The target is bacterial 7,8-dihydroneopterin aldolase.

Target sequence: MTHAFDGAFPDQLSLVGMVFYAYHGVYPEERKLGQRFTVDVHMHGDFRRAGEEDDLDYAVNYAAVYDVVRAAVEGEPVRLIEALAERIARRVLAAFPLVGAVEVAVEKPGAPVPGPMETVRAVVRRTR

Starting binder sequence: GSSFISGMSKEQAEIMYEMLKENIAFIKRLIKEYADDEEQLKKNKERLKKLKEELKEAEKVMAQ

Here is the predicted structure of the unmutated complex.
Amino acid sequence: MTHAFDGAFPDQLSLVGMVFYAYHGVYPEERKLGQRFTVDVHMHGDFRRAGEEDDLDYAVNYAAVYDVVRAAVEGEPVRLIEALAERIARRVLAAFPLVGAVEVAVEKPGAPVPGPMETVRAVVRRTR
Amino acid sequence: GSSFISGMSKEQAEIMYEMLKENIAFIKRLIKEYADDEEQLKKNKERLKKLKEELKEAEKVMAQ
């Protein structure tokens, strides 16, 4: 599928499957007991110079991105995973000027819902 | 706290028990992965202690 970002931001760098323990949610069991959250971050930009120069000075430092994501997830609890995904997207764009657009997926696979399912997932897409 | 689970039905407590076991397993993994990070280690050990207390409450309700 052609993404809205493809023309202006041809390259992608991703952190996939980041896991955290946190207390986001509206239900008492979520806020009191916590649960696992899984986060994917897909960053879009022009990373040609980093690739050609093989120099971190021209790249998005994915270790630094991880720290931004962890701080967002482990910060003050929000009610909705949409809000958490929004927080992460905004902070990644603010911290990494080379990132022109970002897609953030947040999951809570252990969400206490009445019935079998694998996960609850929210995906947000934001541009600079 | 303990009052949250103590008011559950036996069936609800069984669901919480399974969730708590998964959370405990995950926290134990984090303790190993962040063993060199003193702040994270302290935080995860506190979380583990709380989860184990709630697991005991779930077991108590399930036994009734």
């Amino acid at each position: 599928m052609t993404h809205a970002f493809d023309g202006a931001f041809p390259d992608q760098l991703s952190l996939v499957g980041m896991v955290f323990y946190a207390y986001h949610g509206v239900y008492p069991e979520e806020r009191k007991l916590g649960q696992r959250f899984t986060v994917d971050v897909h960053m879009h930009g022009d990373f040609r110079r980093a690739g050609e120069e093989d120099d971190l000075d021209y790249a998005v430092n994915y270790a630094a991105v991880y720290d931004v994501v962890r701080a967002a997830v482990e910060g003050e609890p929000v009610r909705l995973i949409e809000a958490l995904a929004e927080r992460i997207a905004r902070r990644v764009l603010a911290a990494f000027p080379l990132v022109g657009a970002v897609e953030v997926a947040v999951e809570k696979p252990g969400a206490p819902v009445p019935g079998p399912m694998e996960t609850v997932r929210a995906v947000v897409r934001r541009t600079r | 706290g303990s009052s949250f689970i103590s008011g559950m039905s036996k069936e609800q407590a069984e669901i919480m028990y399974e969730m708590l076991k998964e959370n405990i397993a995950f926290i134990k993994r984090l303790i190993k992965e962040y063993a060199d990070d003193e702040e994270q280690l302290k935080k995860n050990k506190e979380r583990l202690k709380k989860l184990k207390e709630e697991l005991k409450e779930a077991e108590k309700v399930m036994a009734q």

Nothing was measured in the laboratory: the structures and the effect of every change are computed predictions.

The first mutant, p.Glu38Lys + p.Gln40Glu, alters the binder's second helix and gives a predicted gain over the starting design. Position 38 has no stable contact with the target as either residue. At position 40, glutamine hydrogen-bonds to target Glu74, whereas glutamate forms a salt bridge with target Arg70. The new ion pair may outweigh the cost of placing a negative charge near target Glu74, although neither change is tested alone. Both are carried forward in the baseline, the best design so far.

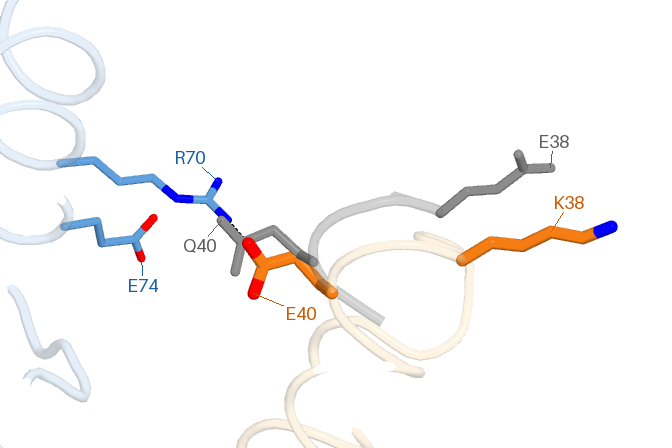
The changes p.Glu38Lys + p.Gln40Glu with target Arg70 and Glu74, showing old side chains in gray, new ones in orange and target residues in blue. These views use one predicted model apiece and draw its polar contacts as dashes; the text counts only contacts that most of the models share.

With p.Asn23Ile, in the first helix, predicted binding is weaker. Binder Asn23 rests against target Tyr21 and hydrogen-bonds both to that residue and to the backbone of target Gly34. Isoleucine touches target Tyr21 and Gln35, and binder Leu51 gains contact with target Leu33, but a hydrocarbon side chain cannot form hydrogen bonds. The extra packing apparently does not make up for them, and Asn23 stays.

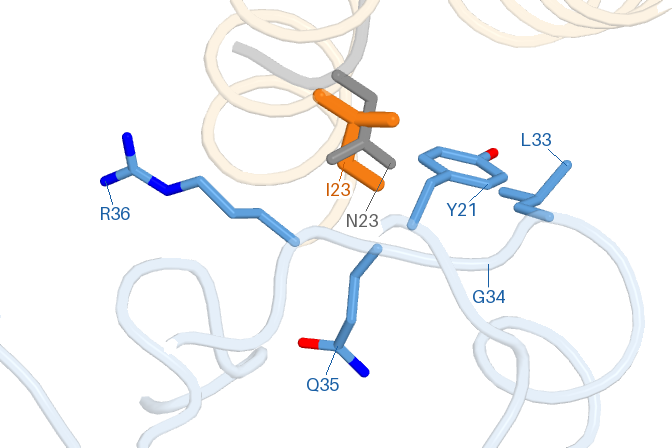
The change p.Asn23Ile among target Tyr21, Leu33, Gly34, Gln35 and Arg36.

The mutant p.Ile15Tyr + p.Asn23Tyr places two aromatic rings on the first helix and is predicted to destabilize the complex. In the baseline, Ile15 lies against target Pro112 and Asn23 makes its hydrogen bonds. The mutant cannot be placed on the target with confidence, so there are no new contacts to interpret. Either ring might be too bulky, but the loss cannot be assigned to one of them. Neither is kept.

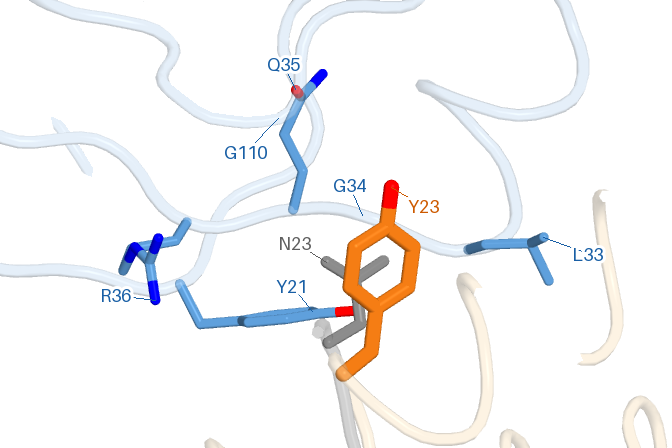
The change p.Asn23Tyr, with target residues including Tyr21, Gly34 and Gly110.

Also in the first helix, p.Met19Gln brings a predicted loss. Methionine packs against target Pro112, while glutamine only grazes target Gly110. The side chains are similar in length, which suggests that the nonpolar proline ring is better matched by a thioether than by a polar amide. Binder Lys43 also comes near the like charge of target Arg70. The baseline retains Met19.

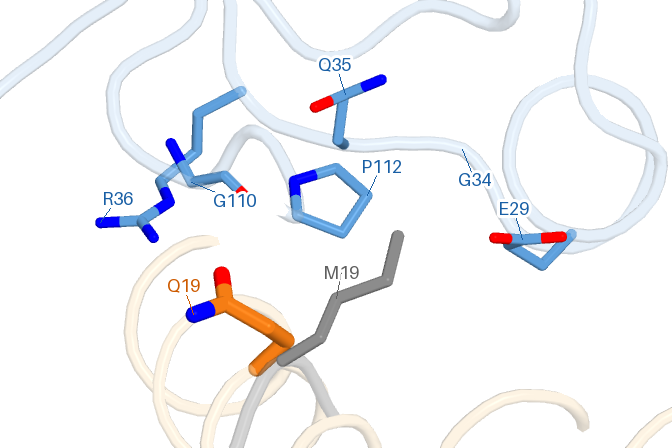
The change p.Met19Gln, with target residues including Gln35, Gly110 and Pro112.

When p.Glu54Leu is made in the second helix, predicted binding is reduced. Both side chains touch target Leu33. In the mutant, binder Met16 and Leu20 also reach that leucine, and binder Phe4 meets target Pro28. These contacts look favorable and do not explain the loss, so added hydrophobic contact is not by itself evidence of a better design. Glu54 remains.

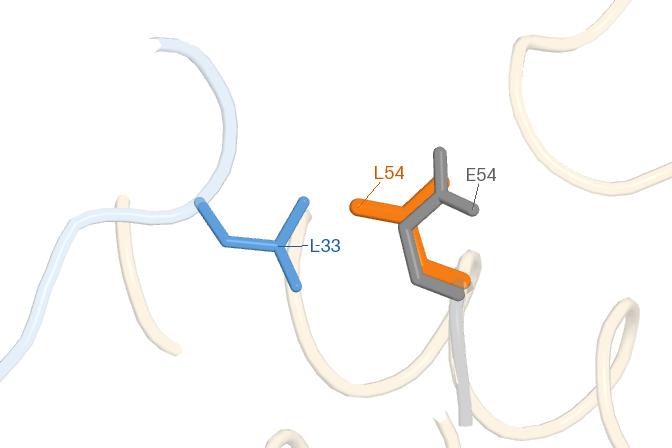
The change p.Glu54Leu beside target Leu33.

The change p.Asn23Met is predicted to destabilize the complex. Methionine lies against target Leu33, giving up asparagine's hydrogen bonds to target Tyr21 and Gly34, and binder Met16 loses contact with target Glu29. A flexible nonpolar residue thus falls short of asparagine, as the branched one does, which points to the missing polar interactions. The baseline stands.

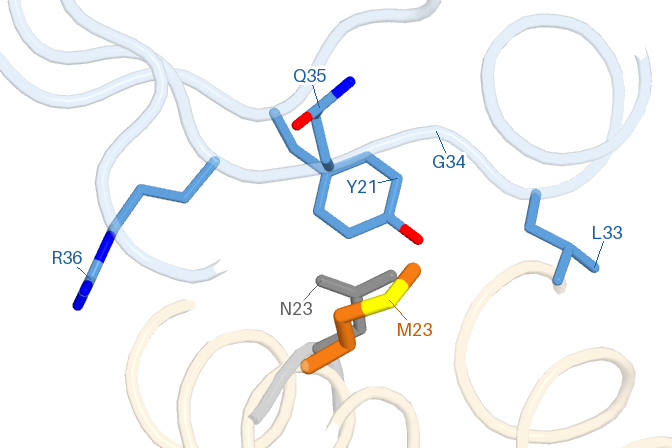
The change p.Asn23Met, with target Tyr21, Leu33 and Gly34 among the residues drawn.

For p.Gln12Trp, in the first helix, predicted binding is stronger. Glutamine makes no lasting contact with the target. Tryptophan reaches target Tyr27, Glu29 and Pro112 and also hydrogen-bonds to that glutamate. Its indole plausibly suits this mixed surface because it offers a broad face to aromatic and proline rings along with an NH donor for a polar partner. Trp12 joins the baseline.

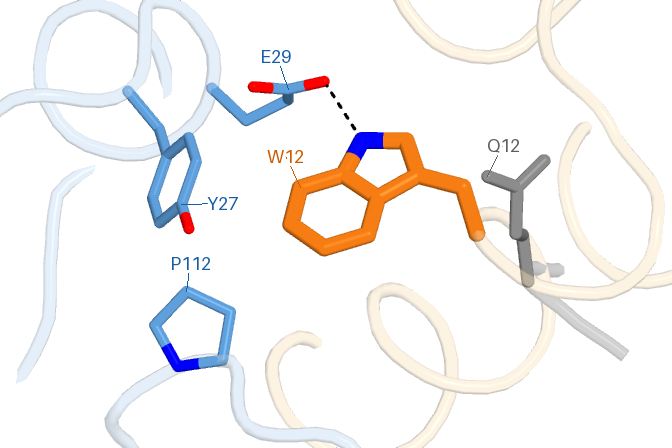
The change p.Gln12Trp with target Tyr27, Glu29 and Pro112.

The mutant p.Asn23Asp exchanges an amide for a carboxylate of nearly the same shape, and the result is a predicted loss. In this baseline, Asn23 touches target Tyr21 and Gln35 and hydrogen-bonds to the backbone of target Gly34. Aspartate keeps the tyrosine contact and forms a salt bridge with target Arg36, but lacks the backbone bond, perhaps because it has no side-chain donor. Elsewhere, binder Trp12 leaves target Tyr27 and Glu29 for Val113 and Pro114, and binder Met19 meets target Gly110. The salt bridge seems not to compensate for what is lost, and the change is discarded.

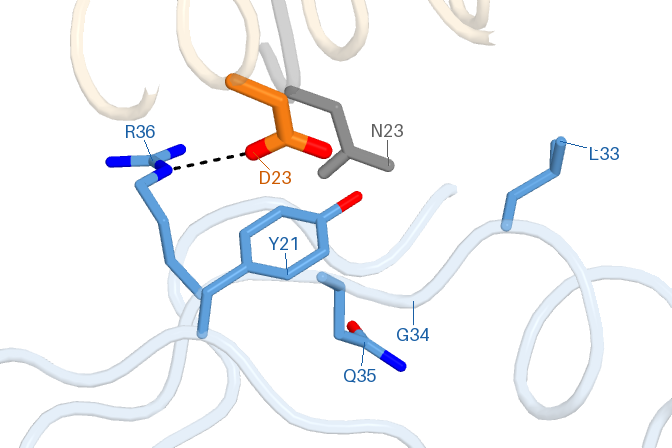
The change p.Asn23Asp, with target residues including Tyr21, Gly34 and Arg36.

In the second helix, p.Lys50Phe is predicted to stabilize the complex. Lysine hydrogen-bonds to the backbone of target Lys32 and touches target Leu33. Phenylalanine gives up the bond and packs against both residues, whose aliphatic carbons probably suit a nonpolar ring. Binder Met8, Met19 and Leu20 gain contacts with target Glu29, Gln35 and Leu33, respectively, while binder Trp12 loses target Pro112, so some of the benefit may be indirect. Phe50 is carried forward.

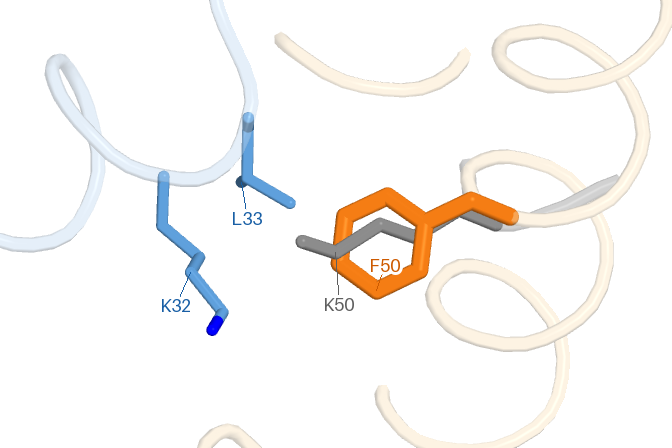
The change p.Lys50Phe beside target Lys32 and Leu33.

With p.Trp12Gln + p.Ile27Leu, both in the first helix, predicted binding is reduced. Leucine at position 27 touches target Tyr21 just as isoleucine does, but glutamine at position 12 loses the indole's interactions with target Tyr27 and Glu29. Binder Met8, Ile15 and Met16 also part from target Glu29, Val113 and Pro112, respectively, although binder Lys43 gains a salt bridge to target Glu74. The contacts implicate position 12, but this mutant alone cannot separate the changes. Both are dropped.

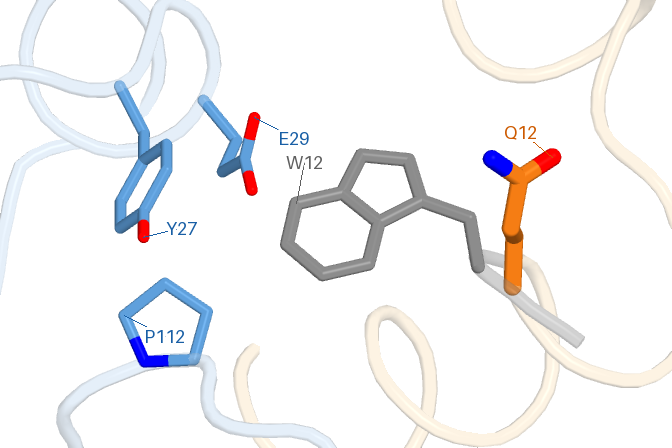
The p.Trp12Gln change of the double mutant, with target Tyr27, Glu29 and Pro112.

The change p.Met19His weakens predicted binding. Methionine now spans target Glu30, Gln35 and Pro112. Histidine keeps the latter two and adds a hydrogen bond to the backbone of target Gly110. Taken with the glutamine result, this suggests that a flexible, nonpolar chain fills the site better than a polar group, even one that finds a partner. Met19 is retained.

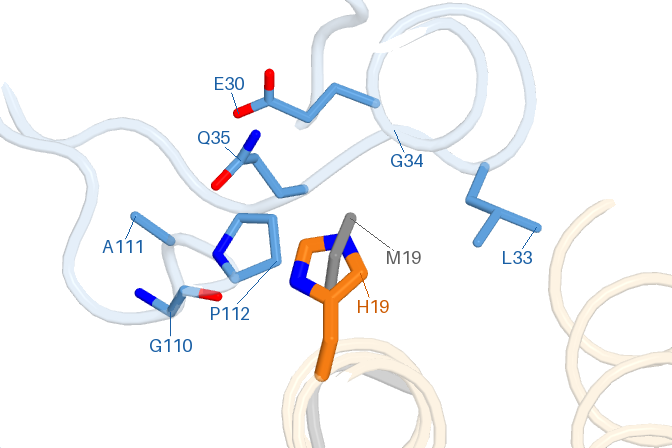
The change p.Met19His, with target residues including Glu30, Gln35, Gly110 and Pro112.

Made alone, p.Trp12Gln gives a predicted loss. Glutamine again finds no stable partner, and binder Met8, Ile15 and Met16 lose the same contacts as in the double mutant. Removing the indole is therefore sufficient for a loss, and it may help seat its neighbors as well as making its own contacts. The effect of Leu27 remains unresolved, and Trp12 stays.

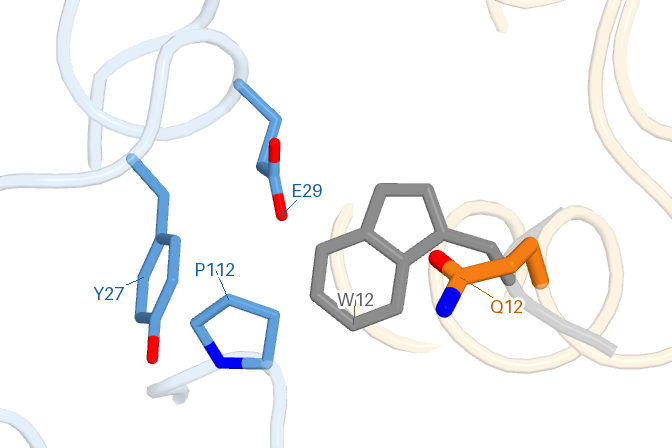
The single change p.Trp12Gln with target Tyr27, Glu29 and Pro112.

After p.Tyr34Val, in the first helix, predicted binding is essentially unchanged. Tyrosine hydrogen-bonds to target Tyr66 in the starting design but only brushes it in the present baseline, and valine has no persistent contact. The ring appears to contribute little by this stage. With no gain to adopt, the baseline keeps Tyr34.

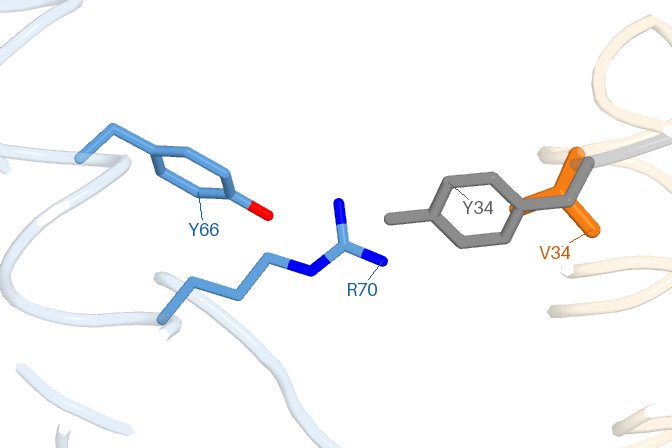
The change p.Tyr34Val with target Tyr66 and Arg70.

The mutant p.Phe50His is predicted to destabilize the complex. Where phenylalanine sits against target Lys32 and Leu33, the smaller, more polar imidazole scarcely reaches them. Binder Met19 also shifts from target Glu30 and Gln35 to Leu33. Since phenylalanine outperforms both histidine and lysine, a broad nonpolar surface probably matters more here than aromaticity alone. Phe50 remains.

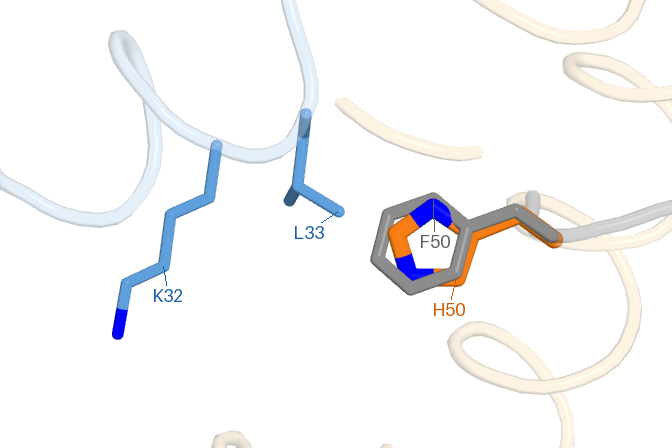
The change p.Phe50His beside target Lys32 and Leu33.

With p.Met16Ile, in the first helix, predicted binding is improved. Methionine touches target Glu29 and Pro112. Isoleucine touches only the glutamate, while binder Trp12, one helical turn away, regains the proline. One reading is that the shorter side chain leaves room for the indole, so that a residue can help while making fewer contacts itself. Ile16 enters the baseline.

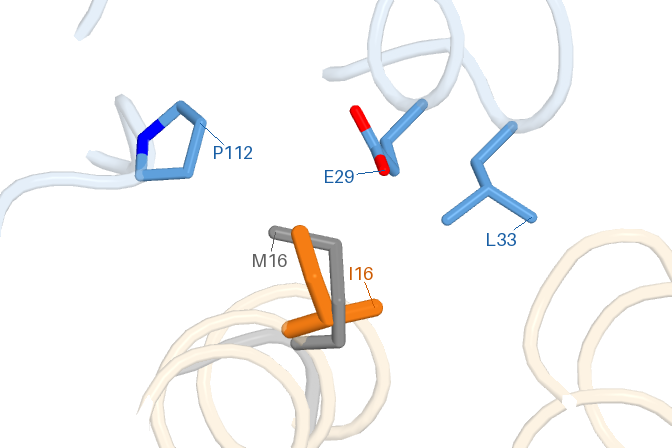
The change p.Met16Ile with target Glu29, Leu33 and Pro112.

Enlarging a second-helix side chain through p.Leu51Phe produces a predicted loss. Leucine contacts target Leu33, and phenylalanine extends to target Tyr21 as well. Binder Met19 gains target Leu33, but binder Asn23 loses target Gln35 and binder Glu54 loses target Leu33. The ring may crowd a region that is already well filled. Leu51 is kept.

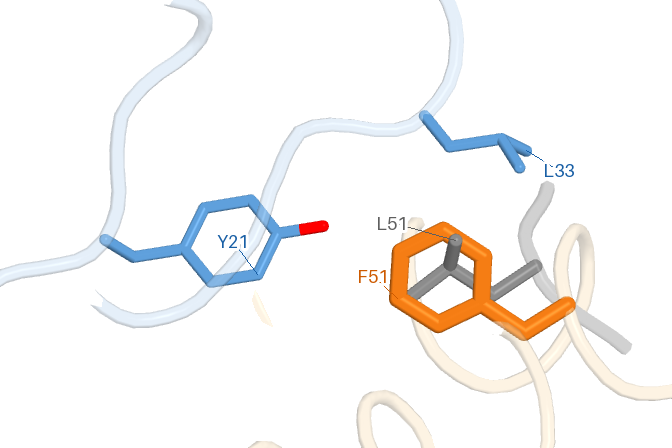
The change p.Leu51Phe with target Tyr21 and Leu33.

The change p.Arg47Thr, also in the second helix, leaves predicted binding about the same. Arginine lies against target Tyr21 and Tyr23 and hydrogen-bonds to the latter. Threonine preserves only the contact with target Tyr21, suggesting that the interactions with the other tyrosine add little net benefit. The baseline is not altered.

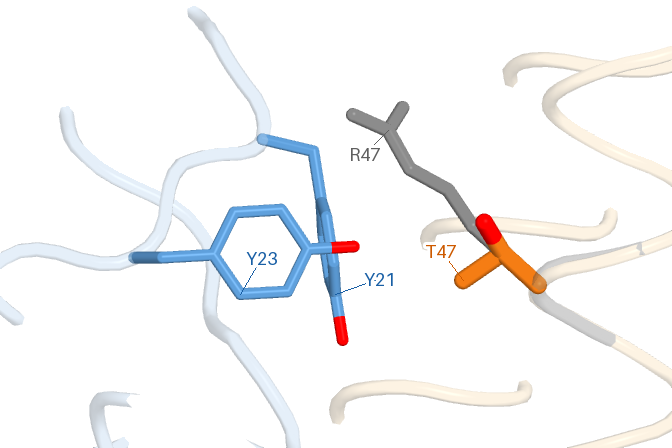
The change p.Arg47Thr beside target Tyr21 and Tyr23.

At the same position, p.Arg47Ile is predicted to be roughly neutral. Isoleucine likewise touches target Tyr21 alone. Charged, polar and nonpolar residues all serve here, possibly because each supplies carbon atoms to rest against that ring. Arg47 stays.

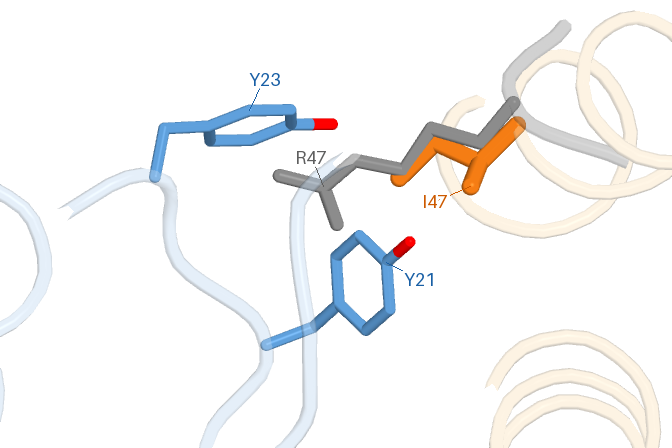
The change p.Arg47Ile beside target Tyr21 and Tyr23.

Reversing a charge on the second helix with p.Glu53Lys has no clear effect on predicted binding. Neither side chain keeps in contact with the target, which probably accounts for the tolerance. The baseline retains Glu53.

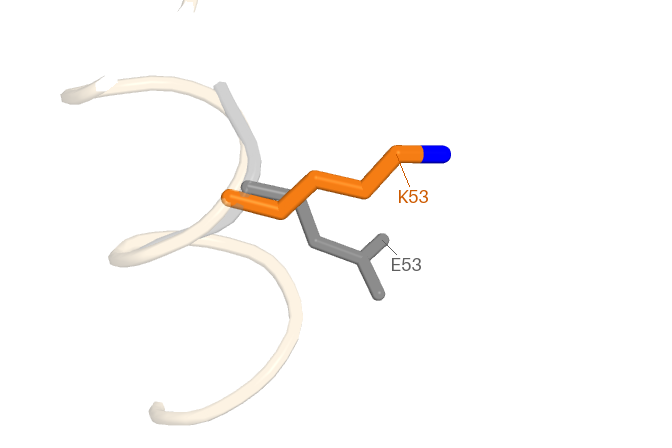
The change p.Glu53Lys, with no target residue near enough to be drawn.

The best design overall carries p.Gln12Trp + p.Met16Ile + p.Glu38Lys + p.Gln40Glu + p.Lys50Phe. Its predicted binding is far stronger than that of the starting design, and its interface is modelled with confidence.

Final binder sequence: GSSFISGMSKEWAEIIYEMLKENIAFIKRLIKEYADDKEELKKNKERLKFLKEELKEAEKVMAQ

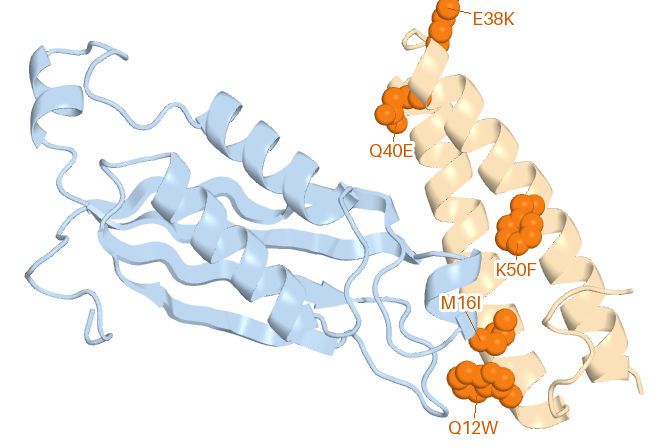
The whole final complex, with the target in pale blue, the binder in pale orange and side chains that differ from the start as orange spheres.

The predictions favor a binder that covers two nonpolar patches of this target while keeping a precise polar contact. Around target Pro112 and the nearby Tyr27 and Glu29, they favor a large aromatic residue with a donor at binder position 12, a compact hydrophobic residue at 16 and a flexible nonpolar one at 19, with Ile15 packing alongside. Around target Leu33, they favor phenylalanine at binder position 50, with Leu51 and Glu54 retained. The polar contact comes from binder Asn23, whose small, neutral amide bonds to target Tyr21 and the Gly34 backbone. Binder Phe4 and Phe26 also make broad contacts, but their importance is untested, and Lys38 and Glu40 are supported only as a pair, with neither in steady contact in the final complex.

Binder positions 34, 47 and 53 tolerate the changes tried. The predictions disfavor nonpolar or acidic replacements at 23, the polar residues tried at 12, 19 and 50, an aromatic ring at 51 and leucine at 54. On this surface, a new contact is best judged together with the existing contacts it displaces.